Q: What is the target, and where is the site?

A: It is a Nitrosomonas phage tail assembly chaperone, possibly just one domain. The site is a largely acidic patch of helix, strand and loop.

Q: The binder is an antibody Fv, with every chain numbered sequentially.

Target: MAFKIAKNPTFKSRVEVDTPNHKGGHDRSTFMAEFSRTTVQELEELRKVPQADVMRRKLVGWDEFNGDDNQPVEYNEDTLEALISVPEALLGLTNAFWGSVVKGREKN

Starting design: VH: QVQLVQSGAEVKKPGSSVKVSCKASGGTLNIPFISWVRQAPGQGLEYLGWINLTTGYPKYNEKFKGRVTITADKSTSTAYMELSSLRSEDTAVYYCARSEITLNFTFDPLGYWGQGTMVTVSS VL: DVVMTQSPLSLPVTLGQPASISCRSSQSLQYSDDYDDLYWFQQRPGQSPRRLIYKASNRDSGVPDRFSGSGSGTDFTLKISRVEAEDVGVYYCMQYRQGPYTFGQGTKLEIK

Structure prediction before any mutation:
Amino acid sequence: MAFKIAKNPTFKSRVEVDTPNHKGGHDRSTFMAEFSRTTVQELEELRKVPQADVMRRKLVGWDEFNGDDNQPVEYNEDTLEALISVPEALLGLTNAFWGSVVKGREKN
Amino acid sequence: QVQLVQSGAEVKKPGSSVKVSCKASGGTLNIPFISWVRQAPGQGLEYLGWINLTTGYPKYNEKFKGRVTITADKSTSTAYMELSSLRSEDTAVYYCARSEITLNFTFDPLGYWGQGTMVTVSS
Amino acid sequence: DVVMTQSPLSLPVTLGQPASISCRSSQSLQYSDDYDDLYWFQQRPGQSPRRLIYKASNRDSGVPDRFSGSGSGTDFTLKISRVEAEDVGVYYCMQYRQGPYTFGQGTKLEIK
């Protein structure tokens, strides 16, 4: 199989978010995150910064993300900042991004 | 009920700085964002930037980057906008406005506005 | 930057008659099949702006039903079915799709 440089500037990864509930357990949500592609040099830089900053730089969209009214949550600067302000969401996004970029061999 | 109360009017000389405060009250479980918008006399509205009041992370309109600093004090639920190197063209009413994102990610932008702060830059 | 263009800029209206304000964006504001990031604000003389319409067509709480918003993509309209004296002021459209968020120039509604 010949090596090919990907032509699509983004990739999508499924995000799992486990949110503590009022009953002592967790509620699981999923959505599709869209990330911009990364060079090896950029990956080394991203390992050195807080994960919120990684998401501000690399998360460029999402799909299958609906609010309580069953309407799509729009992707914009404000909703991105709100999403990464939630610890469980930031963890899910972090796992999805790094899992995809390093071949998805292990998810933490 | 959400309320935004801004600091009082200011008169400044060219070259100085001004810092306007905006105290938010009434919000509970939402993620509040405070936006800053200005209006020169007889003119329209111009967006300056915002701050996530929970995290303190700001975003600026590039036009004003380098002169505007937006900060927050989470303990008092207060946002601040500081404009440096003032010129007569900066004479305006400066508004803060609040956007909310619920914990279930319903987005409600600019639903509440402060009373405005008149900043007059004159020699 | 997304440019928001309103017309007319000045709108004299007879009391009790309808008024219509147009807003056009330089880029589509649609983020889903049913939603556009277009907002309408009213600024009465001497007052802060007040949001009237969110997501192109939804009235805020406390906004009289004589106000309605419509449109999609790049072309939007605010209508007042019967203008009242309290409606005097400046009306702004605003996009909240792409930072920096931008306003139209404003439309001054006056009673003639």
């Amino acid at each position: 199989m010949a090596f090919k440089i990907a032509k699509n500037p983004t990739f999508k990864s499924r995000v799992e978010v486990d949110t503590p509930n009022h009953k002592g357990g967790h509620d699981r949500s999923t959505f599709m995150a869209e990330f911009s592609r990364t060079t090896v040099q950029e990956l080394e830089e991203l390992r050195k910064v807080p994960q919120a900053d990684v998401m501000r730089r690399k998360l460029v969209g999402w799909d299958e993300f609906n609010g309580d009214d069953n309407q799509p949550v729009e992707y914009n600067e404000d909703t991105l900042e709100a999403l990464i302000s939630v610890p469980e969401a930031l963890l899910g996004l972090t796992n999805a991004f790094w899992g995809s970029v390093v071949k998805g061999r292990e998810k933490n | 009920q959400v309320q935004l109360v801004q600091s009082g009017a200011e008169v400044k000389k060219p070259g100085s700085s001004v810092k306007v405060s905006c105290k938010a009250s009434g919000g509970t479980l939402n993620i509040p964002f405070i936006s800053w918008v200005r209006q020169a006399p007889g003119q329209g509205l111009e967006y300056l930037g915002w701050i996530n009041l929970t995290t303190g992370y700001p975003k600026y309109n590039e036009k004003f980057k380098g002169r505007v600093t937006i900060t927050a004090d989470k303990s008092t639920s207060t946002a601040y906008m500081e404009l440096s190197s003032l010129r007569s063209e900066d004479t305006a009413v400066y508004y803060c406005a609040r956007s909310e994102i619920t914990l279930n990610f319903t987005f409600d932008p600019l639903g509440y506005w402060g009373q405005g702060t008149m900043v007059t830059v004159s020699s | 930057d997304v440019v928001m263009t309103q017309s007319p800029l000045s709108l004299p209206v007879t009391l009790g008659q309808p008024a219509s304000i147009s807003c056009r964006s330089s880029q589509s504001l649609q983020y889903s099949d049913d939603y556009d990031d277009l907002y309408w604000f009213q600024q009465r003389p001497g007052q802060s702006p007040r949001r009237l319409i969110y997501k192109a067509s939804n009235r805020d709480s406390g906004v009289p039903d004589r106000f309605s918003g419509s449109g999609s993509g790049t072309d939007f309209t605010l209508k007042i079915s019967r203008v009242e004296a309290e409606d005097v002021g400046v009306y702004y459209c605003m996009q909240y799709r792409q930072g920096p968020y931008t306003f139209g120039q404003g439309t001054k509604l006056e009673i003639k």

What are the answers based on?

A: All structures and binding effects are computed, not measured. Each variant is compared with the reference, the best design so far.

Q: Is light-chain Y96→I tolerated without loss of affinity?

A: No, predicted affinity falls sharply. The tyrosine lies against target D78 and hydrogen-bonds to it. Isoleucine yields no reliable model of the complex, suggesting that a branched side chain cannot replace the flat ring.

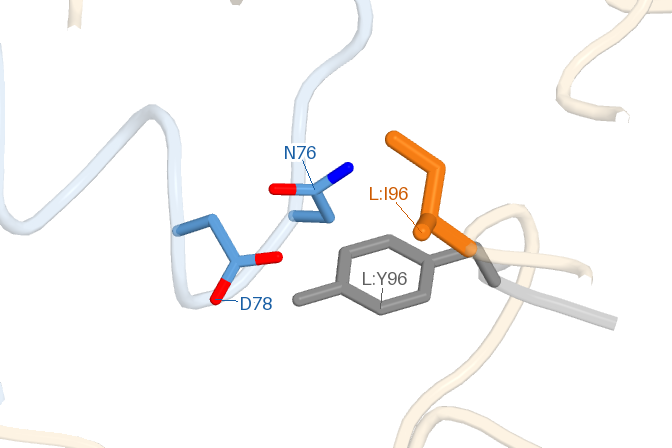
Light-chain Y96→I near target N76 and D78, with the old side chain gray, the new orange and target residues blue. Here and below, any dashes link polar atoms that lie close in one sampled model; the text goes by what most predictions agree on, which may be fewer bonds.

Q: Does heavy-chain I31→V leave binding unchanged?

A: No, predicted binding goes down. Isoleucine rests on target A82. The shorter valine may not reach it, though this variant's placement is uncertain.

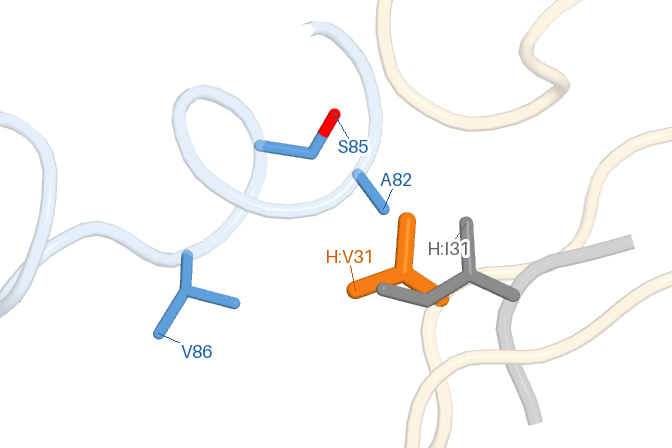
Heavy-chain I31→V near target A82, S85 and V86.

Q: Good or bad for binding: light-chain Y31→H?

A: Very bad, as modelled. Tyrosine lies against target E74, whereas the histidine variant finds no convincing fit. A smaller, more polar ring may cover this spot poorly.

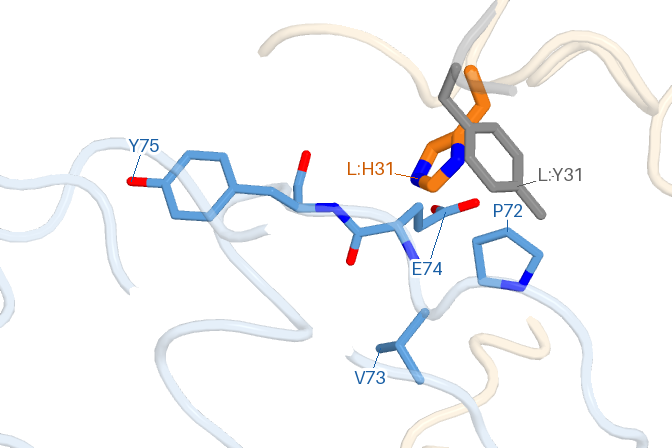
Light-chain Y31→H, overlaid on the reference pose, near target P72 to Y75.

Q: Does the heavy-chain T55→Y variant bind less or more avidly than the reference?

A: Far less avidly, by prediction. Threonine hydrogen-bonds to target E81 and touches S85. Tyrosine may be too bulky beside this helix, but there is no dependable structure to confirm that.

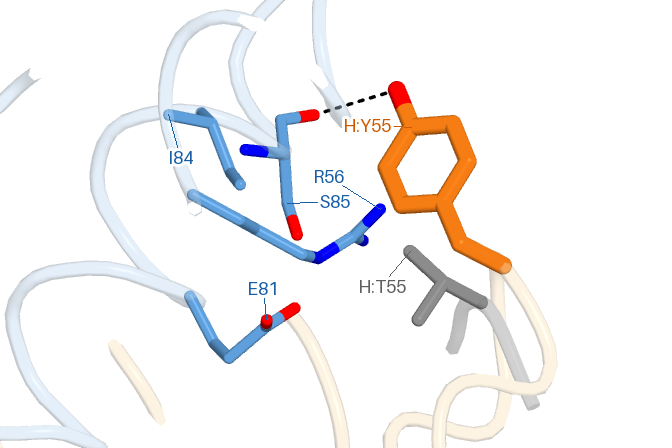
Heavy-chain T55→Y near target R56, E81, I84 and S85.

Q: With light-chain D37→Y, does the binder become less sticky?

A: Yes, it is predicted to be less sticky. Aspartate sits near target E74, also negative, so removing its charge might seem helpful. The variant cannot be placed confidently, and the contacts leave the loss unexplained.

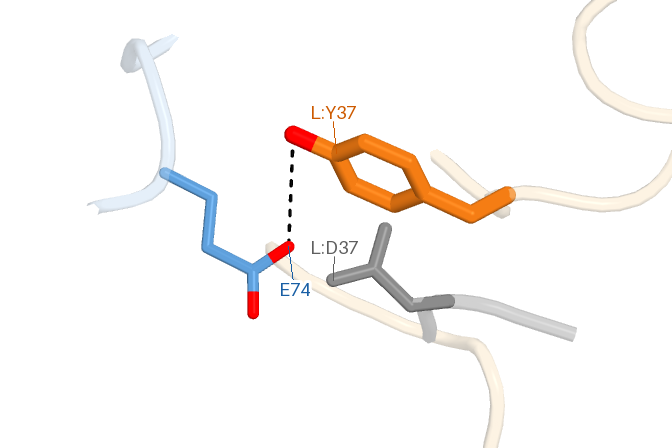
Light-chain D37→Y near target E74.

Q: Is heavy-chain F107→L tolerated without loss of affinity?

A: Yes, and predicted affinity even improves, making this the reference. In CDR-H3, phenylalanine touches target D78 and T79, while leucine touches E74 and T79. Heavy-chain T102 and T106 gain hydrogen bonds to target D68, although heavy-chain T55 loses its bond to E81. The smaller hydrophobic side chain may let the loop settle against D68.

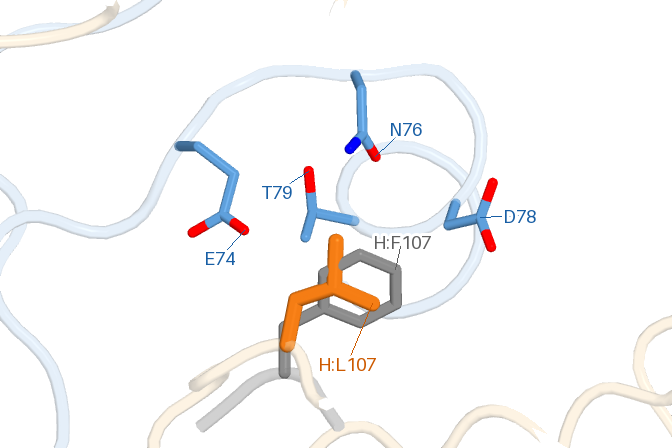
Heavy-chain F107→L near target E74, N76, D78 and T79.

Q: Does heavy-chain T54→K / light-chain Y35→L leave binding unchanged?

A: No, computed binding goes up, and both mutations join the reference. Heavy-chain position 54 has no lasting target contact before or after. Light-chain leucine keeps tyrosine's contact with target P72 but gives up Q71. Lysine may attract the acidic surface from a distance, or leucine may suit the nonpolar proline, but neither can be credited alone.

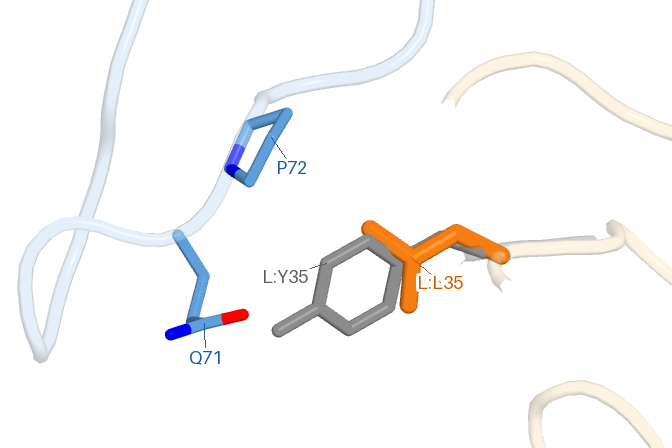
Light-chain Y35→L near target Q71 and P72.

Q: Good or bad for binding: light-chain Y31→G?

A: Very bad, by prediction. In this reference the tyrosine spans target P72, V73 and E74. Glycine has no side chain to cover them, which probably explains why no trustworthy complex emerges.

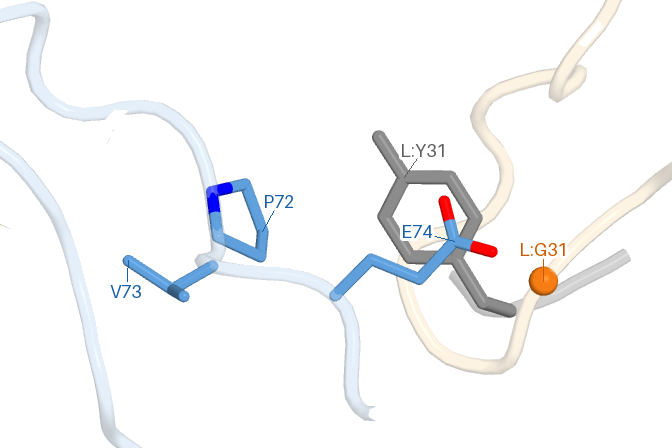
Light-chain Y31→G near target P72, V73 and E74.

Q: Does the heavy-chain S99→Y variant bind less or more avidly?

A: Far less avidly, as modelled. Serine only grazes target D78. Tyrosine presses against it, but heavy-chain T102 and T106 lose contacts with target D68. The added bulk may shift CDR-H3.

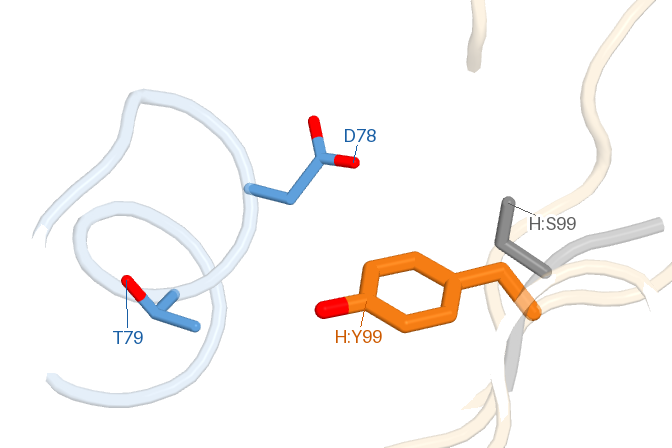
Heavy-chain S99→Y near target D78 and T79.

Q: With heavy-chain F105→I / light-chain Y101→S, does the binder become less sticky?

A: Yes, less sticky in the prediction. Isoleucine keeps phenylalanine's hydrophobic contacts with target F65, V73, A82 and L83, trading V86 for T79. Serine loses tyrosine's hydrogen bonds to target D78 and the E77 backbone. Either mutation could be responsible, and a new salt bridge from heavy-chain K59 to target E77 does not compensate.

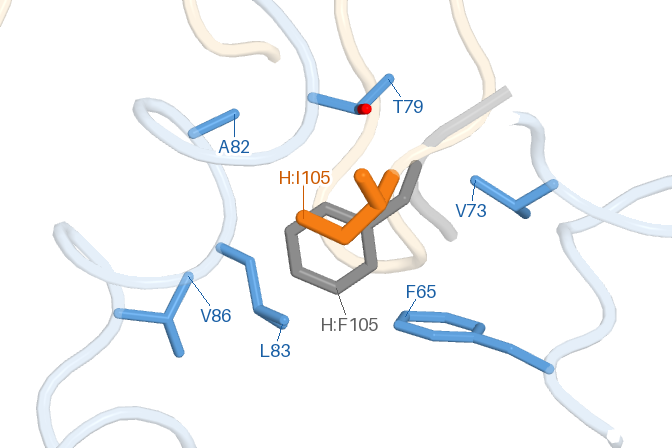
Heavy-chain F105→I near target F65, V73, T79, A82, L83 and V86.

Q: Is heavy-chain S99→D / light-chain Y96→A tolerated without loss of affinity?

A: No, much predicted affinity is lost. Alanine keeps the backbone hydrogen bond to target N76 but loses tyrosine's packing and hydrogen bond with D78. Aspartate gives up serine's faint contact with D78 and brings a like charge to the area. Both changes plausibly hurt.

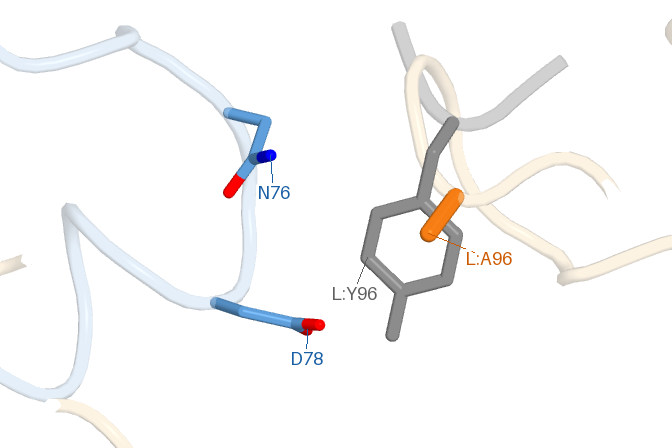
Light-chain Y96→A near target N76 and D78.

Q: Does heavy-chain T55→I / light-chain D37→G leave binding unchanged?

A: No, computed binding drops steeply. Threonine only brushes target S85, and isoleucine adds equally faint contacts with R56 and E81. Glycine loses most of aspartate's contact with target E74. Heavy-chain T102 also lets go of target D68, but the two mutations' effects cannot be separated.

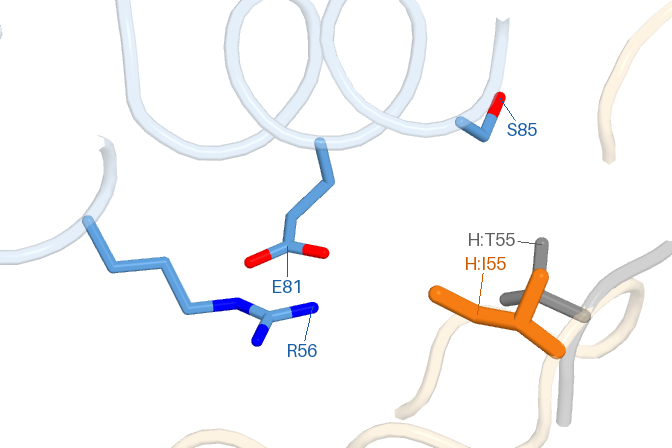
Heavy-chain T55→I near target R56, E81 and S85.

Q: Good or bad for binding: heavy-chain T102→S / light-chain Y96→H?

A: Neither: predicted binding is about the same, and the reference stays. Serine keeps threonine's hydrogen bond to target D68, though not its packing. Histidine loses the hydrogen bond to target D78 but still lies against it, while heavy-chain W50 gains a bond to target E77. This hints that the ring at light-chain 96 matters more than the hydroxyl.

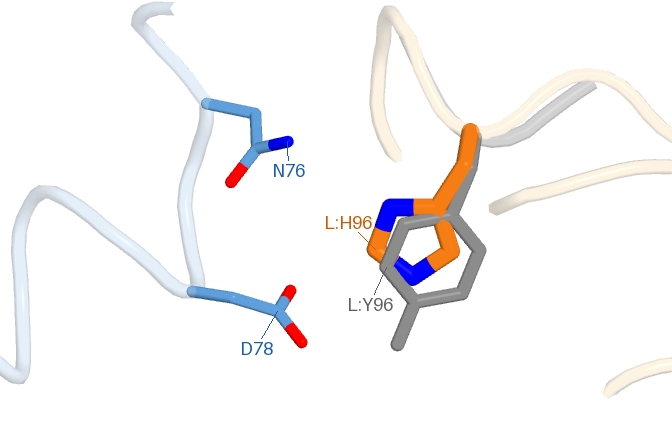
Light-chain Y96→H near target N76 and D78.

Q: Does the light-chain Y31→R variant bind less or more avidly?

A: Far less avidly, by prediction. Tyrosine's packing across target P72 to E74 gives way to an uncertain fit. Arginine could in principle pair with E74, but opposite charge seems no substitute for the ring.

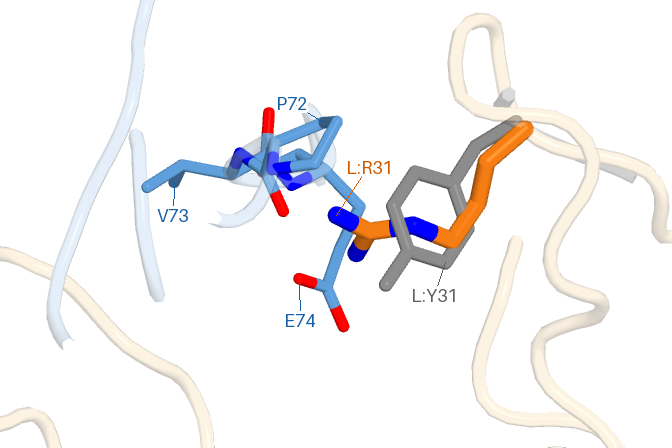
Light-chain Y31→R, overlaid on the reference pose, near target P72, V73 and E74.

Q: With light-chain R97→D, does the binder become less sticky?

A: Yes, it is expected to be less sticky. Arginine hydrogen-bonds to the backbone of target Y75, whereas aspartate merely skims Y75 and N76. Its short side chain cannot donate that bond, and nearby target acids may repel it.

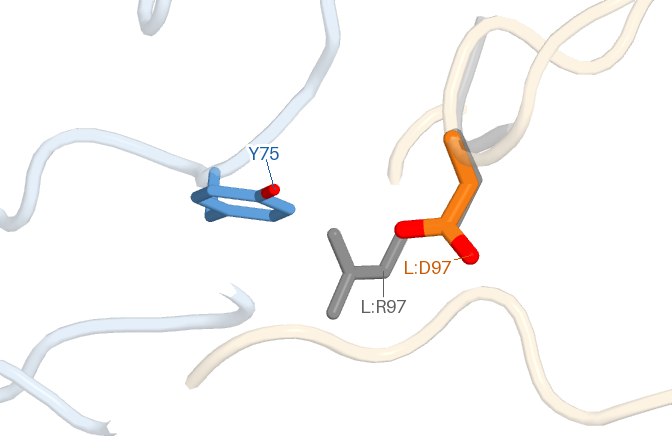
Light-chain R97→D near target Y75.

Q: Is light-chain Y101→E tolerated without loss of affinity?

A: No, modelled affinity falls sharply. Tyrosine's hydrogen bonds to target D78 and the E77 backbone are replaced by a negative charge beside D78. Lost bonds and repulsion probably outweigh the salt bridges gained elsewhere, with target E74 and E77.

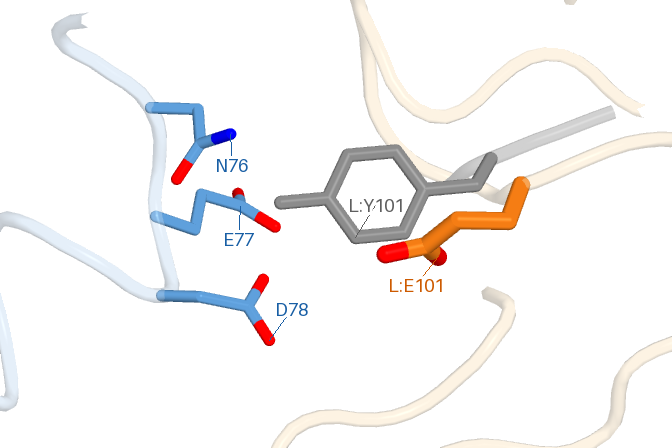
Light-chain Y101→E near target N76, E77 and D78.

Q: Does light-chain Y31→L leave binding unchanged?

A: No, predicted binding goes far down. Leucine keeps the contact with target E74 but misses P72 and V73, and heavy-chain T102 loses its hold on target D68. Hydrophobicity alone apparently cannot replace tyrosine's reach and broad face.

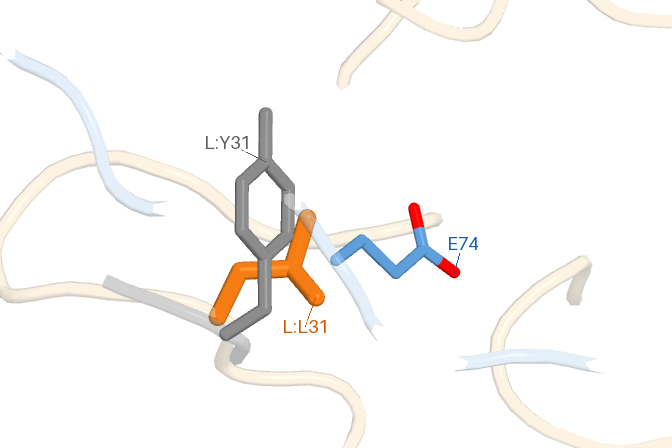
Light-chain Y31→L near target E74, with the reference binder overlaid on the new pose.

Q: Which design is best overall?

A: The one carrying heavy-chain T54→K / heavy-chain F107→L / light-chain Y35→L. It is predicted to bind far better than the start, with a confidently modelled interface.

Final design: VH: QVQLVQSGAEVKKPGSSVKVSCKASGGTLNIPFISWVRQAPGQGLEYLGWINLKTGYPKYNEKFKGRVTITADKSTSTAYMELSSLRSEDTAVYYCARSEITLNFTLDPLGYWGQGTMVTVSS VL: DVVMTQSPLSLPVTLGQPASISCRSSQSLQYSDDLDDLYWFQQRPGQSPRRLIYKASNRDSGVPDRFSGSGSGTDFTLKISRVEAEDVGVYYCMQYRQGPYTFGQGTKLEIK

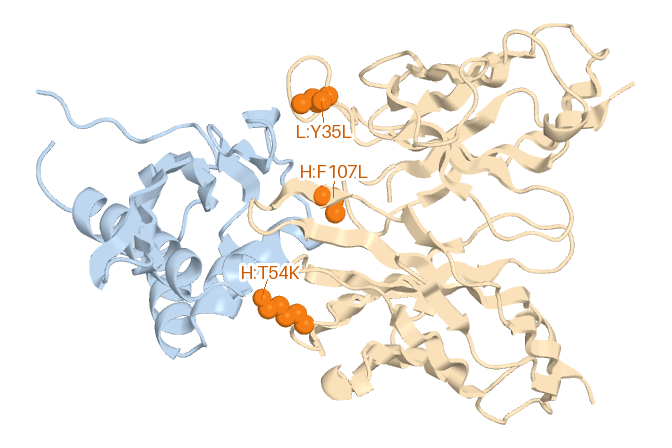
The final complex, with the target pale blue, the binder pale orange and the mutated side chains as orange spheres.

Q: What does this target want from a binder?

A: The predictions favor aromatic residues around target D78: heavy-chain F33 and W50 and light-chain Y96 and Y101, the last three also donating hydrogen bonds. They favor tyrosine at light-chain 31 across target P72 to E74, and arginine at light-chain 97 reaching the Y75 backbone.

In the heavy chain, they favor F105 on the target's hydrophobic patch, leucine at 107, and small polar residues at 102, 104 and 106 bonding to target D68. Heavy-chain K54 and light-chain L35 are supported only as a pair.

They argue against new acidic side chains at light-chain 97 and 101, bulk at heavy-chain 55 and 99, shortening heavy-chain I31, removing the ring at light-chain 96, and replacing light-chain Y31 or D37.